# Mutating a minibinder against a Campylobacterales transposase IS200-like protein

The target was a transposase IS200-like domain-containing protein from Campylobacterales.

Target sequence: MPRRERITDVGCYHVVCRGVERRNVFLDSDDFEQFLALLKSVKKEFDIIVHSFCLMTNHYHILLETKEDNISLAMKYLNSHYAIYFNKKYKRTGYLWQVRFHSDYLYADNHFKYKIEAS

Starting binder: MDEKELDRLIKRLFRLLAKNVKDRKGKGKPKSGNRPNKERYKKILKILEEIEKYLKVVVVYFFDDEDDEEYVRKVLKKANNSPVIFVVPLKDEE

Here is the predicted structure of the unmutated complex.
Amino acid sequence: MPRRERITDVGCYHVVCRGVERRNVFLDSDDFEQFLALLKSVKKEFDIIVHSFCLMTNHYHILLETKEDNISLAMKYLNSHYAIYFNKKYKRTGYLWQVRFHSDYLYADNHFKYKIEAS
Amino acid sequence: MDEKELDRLIKRLFRLLAKNVKDRKGKGKPKSGNRPNKERYKKILKILEEIEKYLKVVVVYFFDDEDDEEYVRKVLKKANNSPVIFVVPLKDEE
Repeated sequence: MPRRERITDVGCYHVVCRGVERRNVFLDSDDFEQFLALLKSVKKEFDIIVHSFCLMTNHYHILLETKEDNISLAMKYLNSHYAIYFNKKYKRTGYLWQVRFHSDYLYADNHFKYKIEAS
Repeated sequence: MDEKELDRLIKRLFRLLAKNVKDRKGKGKPKSGNRPNKERYKKILKILEEIEKYLKVVVVYFFDDEDDEEYVRKVLKKANNSPVIFVVPLKDEE
């Protein structure tokens, strides 16, 4: 099975990313606010359109649209910067997010396409 | 609560929202009469009602400027660390 996604399709994705060992990744309202500020930065830096999101305590869902072949870079930026913030605030070391995240491509046809990426 | 059922509801919601995005980019296709947006909107509302059994749902028009961002911050404070869902209209299609 390929471990690296080759991102060739511009389009709409449903992205899900979870904390390691099902840990909570949002512990207070400031954590949610920090994640949303980073998401705003990702929109600007990677030319991403965010259509919707759901922030759970131990994972998130984002409905996003790409205009370039850059979803992996955008998600790496978002997850790594949030992990740095979280680890500093709560005095942790190590990975915050599971290495693989799920993405479904939602525009191309009536079938789901699953992409698995290491980040 | 069943996190897997909630994740399925969110997936169904996002599929419907993605179809709204596709329809707005192809504006002018169905001009009048039978517009699928009305049926899709009803499905979206039903799914949001089901999700509200598990989460506090907040519908927010997304970060187009600083006013939207400030509104989201106020909502997050009122949610008191509860998970929230934001539904964002398309900027270009407003």

None of these binders was made or assayed, so every structure and binding effect is a prediction.

## 1. E93K

E93K left a weaker predicted binder, so the starting design remained the parent sequence, the best so far. Binder E93, in the C-terminal tail, had no lasting contact with the target, yet the charge reversal left the model unsure how the binder docked. The contacts did not explain why.

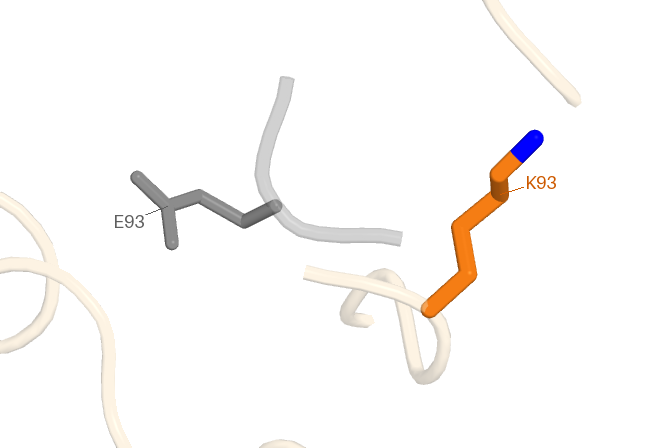
E93K laid onto the parent's pose, with the old side chain gray, the new one orange, and no target residue (blue in these close-ups) near enough to draw. These views use one predicted model apiece and draw its polar contacts as dashes; some don't hold up in repeat predictions, and the text doesn't count them.

## 2. L76F

Predicted target engagement fell with L76F, which was dropped. In the binder's third helix, L76 had rested against target F32, E33 and L36. Phenylalanine gave no reliable docking, perhaps because its rigid ring was too bulky for that patch.

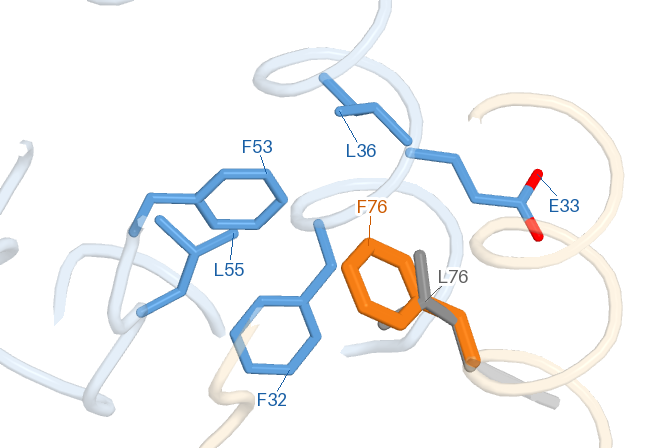
L76F with target F32, E33, L36, F53 and L55.

## 3. D7P and L90I

The computed effect of D7P with L90I was strongly unfavorable, and neither was kept. Binder D7, in the first helix, had formed a salt bridge with target R18 and hydrogen bonds with H59 and H61, while binder loop residue L90 lay against target H51. The variant had no dependable pose. Proline removes the charge and disrupts helices, making it the likelier culprit, though it was not tested alone.

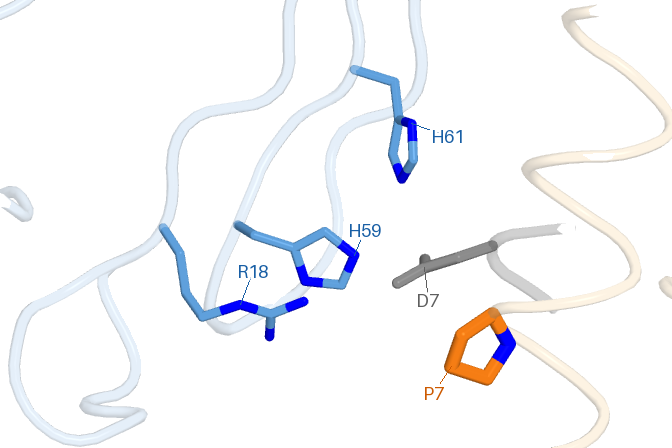
D7P with target R18, H59 and H61.

## 4. V72A

In the model, V72A made the binder worse at binding, and it was discarded. Binder V72, in the third helix, had only grazed target L36, and alanine lost even that. Binder F62 also left target K43, and binder L90 left target H51, suggesting that valine helped support the surrounding packing.

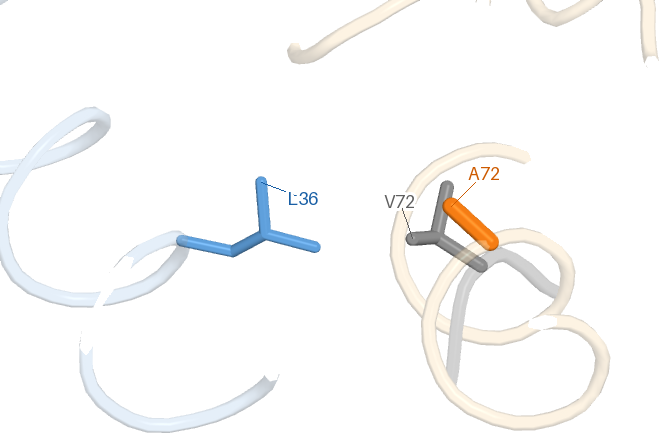
V72A with target L36.

## 5. L55S

For predicted binding, L55S was detrimental and went no further. This binder loop leucine had brushed target C54 and M56, whereas the small, polar serine made no consistent contact. The first helix gained some packing, but binder E3 and D7 lost hydrogen bonds to target N58 and H59, respectively. The leucine may have helped seat that helix.

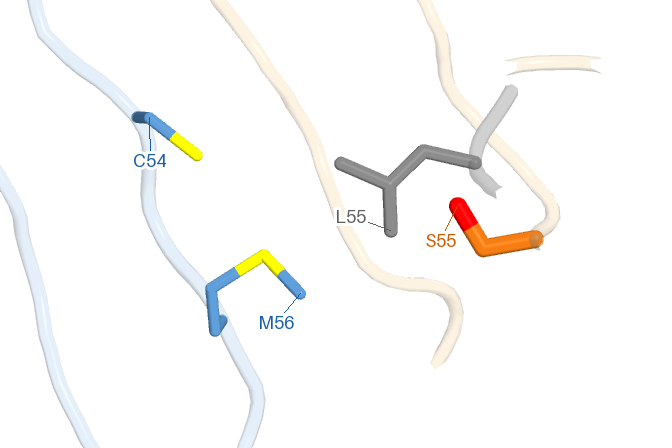
Binder L55S with target C54 and M56.

## 6. A18Y

When A18Y was introduced into the parent sequence, predicted binding weakened sharply, so alanine stayed. Binder A18, in the first helix, had nestled against target L106. With tyrosine the docking became uncertain, probably because there was little room for a ring.

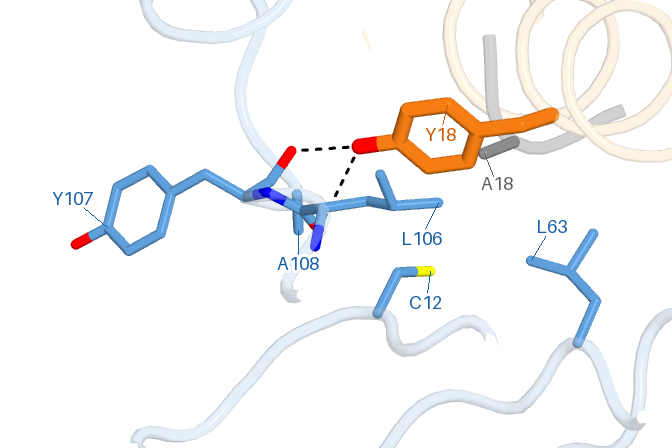
A18Y with target C12, L63, L106, Y107 and A108.

## 7. V84Y and I85V

V84Y with I85V gave a weaker modelled binder and was rejected. In the binder's second strand, V84 had made a backbone hydrogen bond with target L55, and I85 had packed against target C54. Both replacements made only glancing contact, the pose moved, and binder I10, R73 and L76 each lost some packing. Disturbed strand pairing was a plausible cause, but the mutations' effects could not be separated.

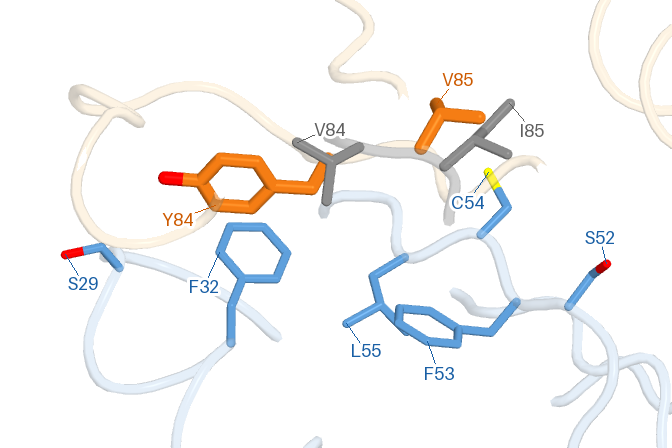
V84Y and I85V with target S29, F32, S52, F53, C54 and L55.

## 8. L76Q and P83F

Computed engagement was lower with L76Q and P83F, so both were dropped. Binder L76 had covered target F32, E33 and L36, and binder loop residue P83 had leaned on target M56. No trustworthy pose emerged. Polar glutamine may have suited the largely hydrophobic patch poorly, or losing proline may have loosened the loop leading into the strand.

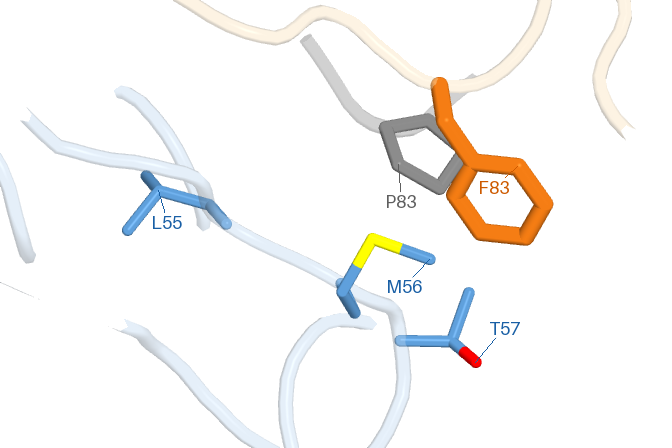
P83F with target L55, M56 and T57.

## 9. V84I

The predicted effect of V84I was unfavorable, and the parent sequence stood. Isoleucine kept the backbone hydrogen bond to target L55 and reached target F32, but the binder shifted. Although its first helix gained hydrophobic contacts, binder D7 lost target H61 and binder E3 lost its packing on target H59. The extra bulk apparently cost more at these polar anchors than it returned.

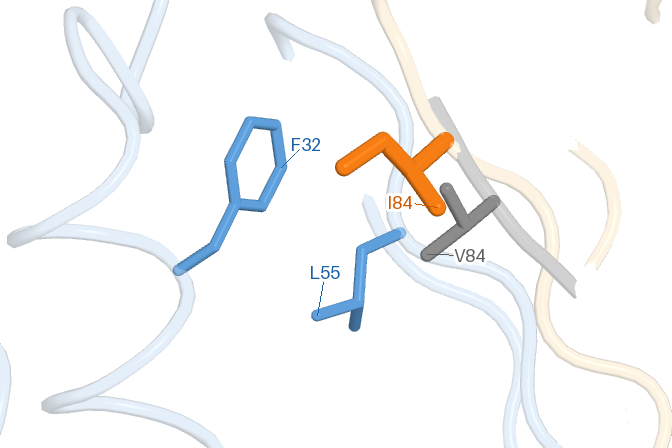
V84I with target F32 and L55.

## 10. F86H

F86H appeared to worsen binding in the model and was not retained. Binder F86, in the second strand, had hydrogen-bonded through its backbone to target S52 and F53 while packing against F53. Histidine left the placement unresolved, possibly because its smaller, more polar ring matched that hydrophobic neighbor poorly.

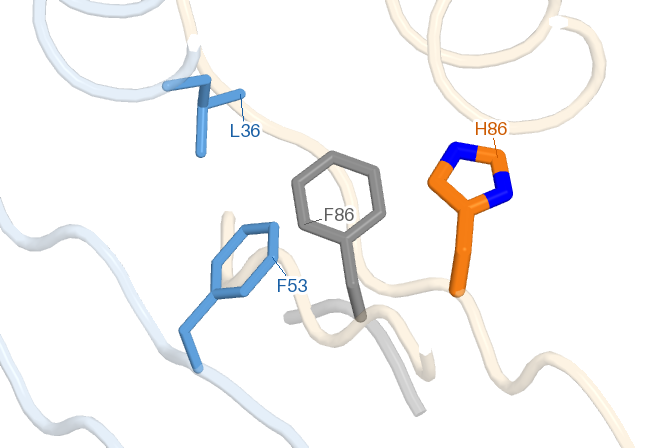
F86H laid onto the parent's pose, with target L36 and F53.

## 11. A18E and L55F

As far as predicted binding went, A18E with L55F was detrimental, and neither advanced. Binder A18 had sat against target L106, and binder L55 near target C54 and M56. The model found no convincing arrangement. Glutamate, like tyrosine, may have crowded position 18, this time adding a charge, but L55F could also have contributed.

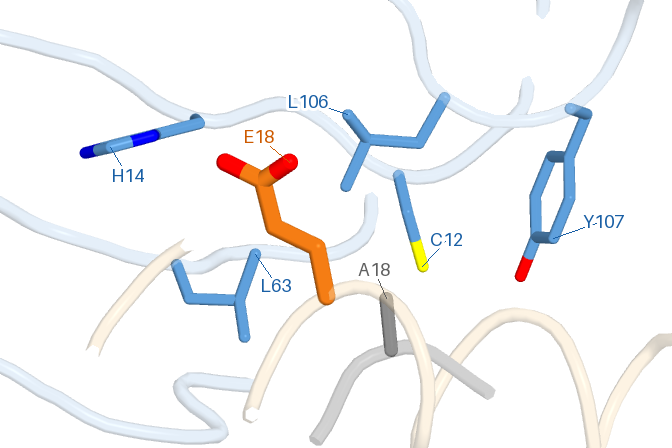
A18E with target C12, H14, L63, L106 and Y107.

## 12. E69F

When E69F was introduced, predicted binding improved, and this variant became the parent sequence. Binder E69, in the third helix, had formed a salt bridge with target K40. Phenylalanine packed against both K40 and L36, while binder E66 took over the salt bridge. Binder V72 also reached target F53 and binder K22 reached target Y107, although binder E3, F62 and L90 lost contacts. The gain probably came from covering hydrophobic surface while the lysine still had a charged partner.

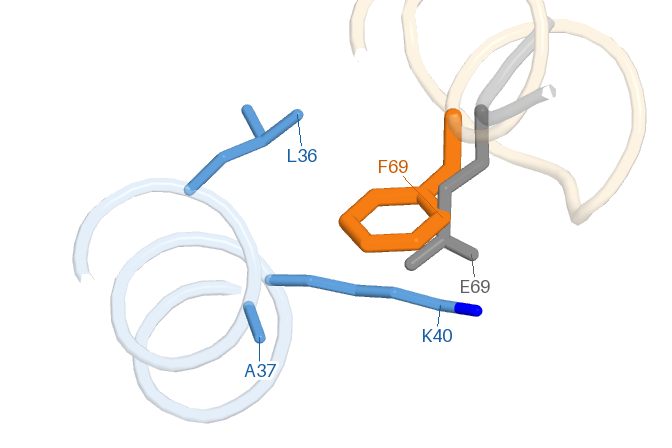
E69F with target L36, A37 and K40.

## 13. F86Y

F86Y left a much weaker predicted binder and was discarded. Unlike phenylalanine, which had paired with the target strand at F53, tyrosine held no stable contact. The binder moved: its I85 and V88 lost their packing, and its F62 paired with target H51 instead. The added hydroxyl was presumably hard to accommodate in this hydrophobic spot.

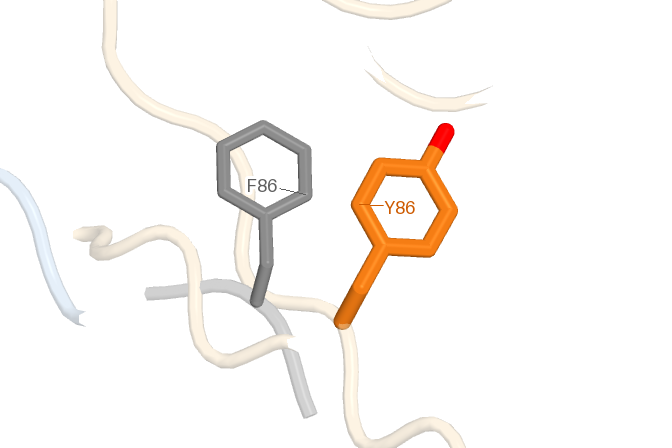
F86Y with the old binder laid onto the new pose, and no target residue near enough to draw.

## 14. K22R and R73M

Modelled engagement dropped steeply with K22R and R73M, so the parent sequence was unchanged. Binder K22, in the first helix, had lain against target Y107, and binder R73, in the third, had formed a salt bridge with target E33. The variant could not be placed reliably. Methionine cannot supply that charge pairing, a possible cause that this variant alone could not establish.

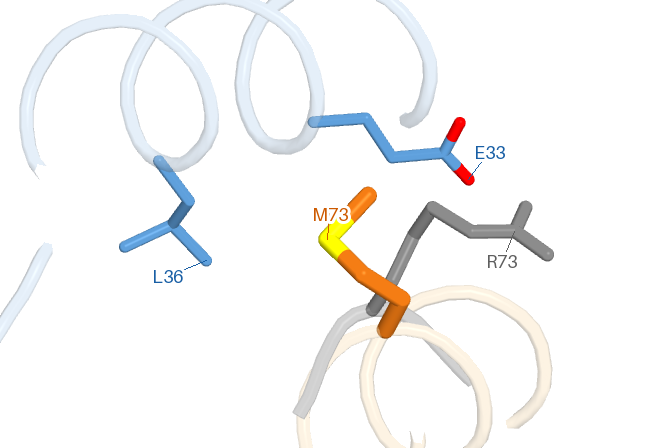
R73M with target E33 and L36.

## 15. I10M and F86L

The computed effect of I10M with F86L was unfavorable, and both were set aside. In the binder's first helix, methionine kept isoleucine's contacts with target C54 and H61. Leucine at binder position 86 touched target C54 but lost the packing on F53 and the backbone hydrogen bonds, while binder L76 came off target L36. This fitted a preference for phenylalanine at 86, without clearing I10M.

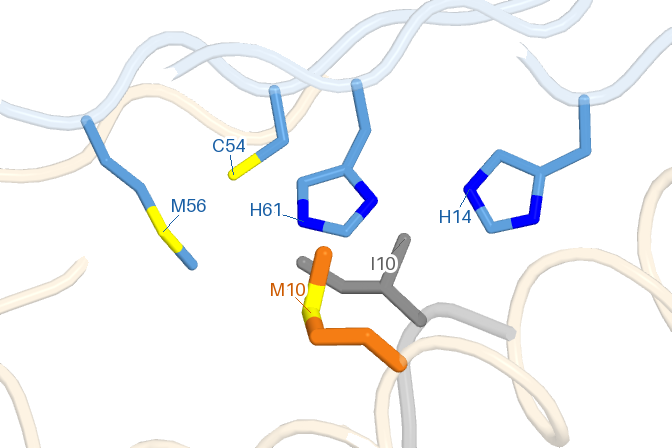
I10M with target H14, C54, M56 and H61.

## 16. F14M and K22F

In the model, F14M with K22F made binding far worse, and the pair was rejected. Binder F14, in the first helix, had spanned target H14, S52, H61, I62 and L63. Methionine lost S52 and I62 while gaining F53. Phenylalanine at binder position 22 reached beyond target Y107 to C12, L106 and A108, but binder V21 lost Y107. Broader contact thus did not ensure improvement, and either mutation could have been responsible.

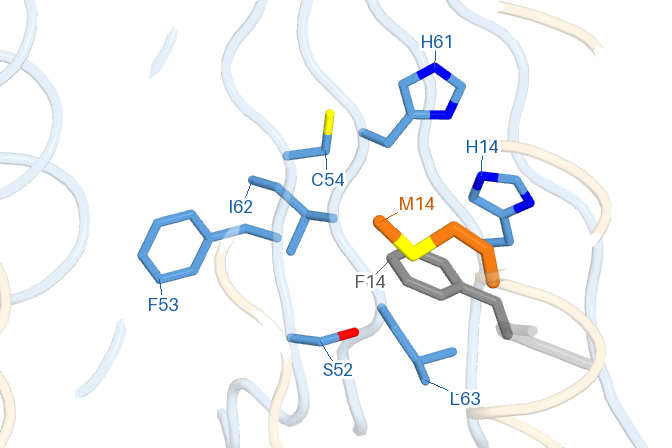
F14M with target H14, S52, F53, C54, H61, I62 and L63.

## 17. K22R and S82K

For predicted binding, K22R with S82K was highly beneficial, and both were carried forward. Binder R22 lay against target Y107 as lysine had, and neither serine nor lysine at binder loop position 82 held a target contact. Arginine can stack well on an aromatic ring, but the contacts did not explain so large a gain, and neither mutation was isolated. Arginine's tolerance here did point toward R73M as the problem in variant 14.

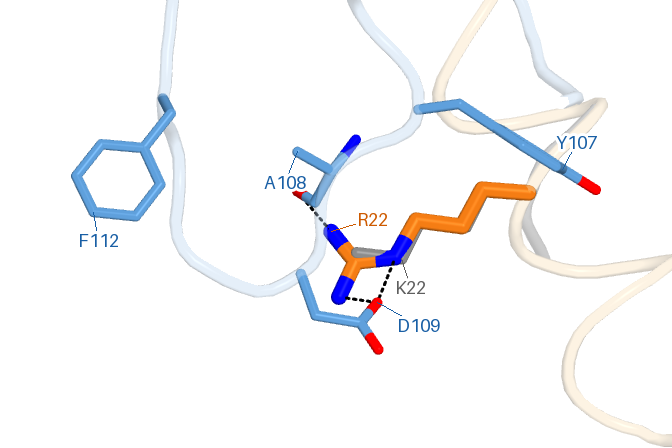
Binder K22R with target Y107, A108, D109 and F112.

## What the predictions favored

The best design carried K22R, E69F and S82K. It had a confidently modelled interface and was predicted to bind far better than the start.

Final binder: MDEKELDRLIKRLFRLLAKNVRDRKGKGKPKSGNRPNKERYKKILKILEEIEKYLKVVVVYFFDDEDDFEYVRKVLKKANNKPVIFVVPLKDEE

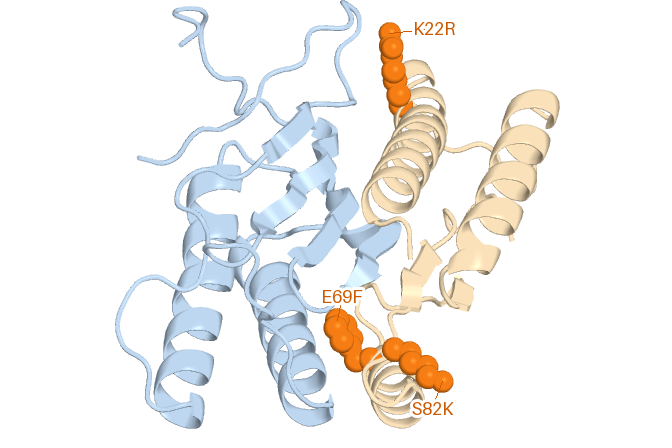
The final complex, with the target pale blue, the binder pale orange and the mutated side chains as orange spheres.

Along the binder's first helix, the predictions favored acidic E3 and D7 facing target R18, and K11 opposite target D104. Hydrophobic I10 and aromatic F14 covered the target sheet around H61, small A18 fitted against target L106, and binder R22 met target Y107.

The binder's second strand paired with target H51 and F53 through V88 and F86, and no tested replacement of F86 helped. In the third helix, the favored arrangement put hydrophobic F69, V72 and L76 around target L36, flanked by binder E66 and R73 pairing with target K40 and E33.

On the binder, the predictions argued against enlarging A18, L76 or V84, trimming L55 or V72, and putting a more polar ring at 86. Less certainly, since they came from paired mutations, they also discouraged giving up the charges at 7 and 73 or the ring at 14.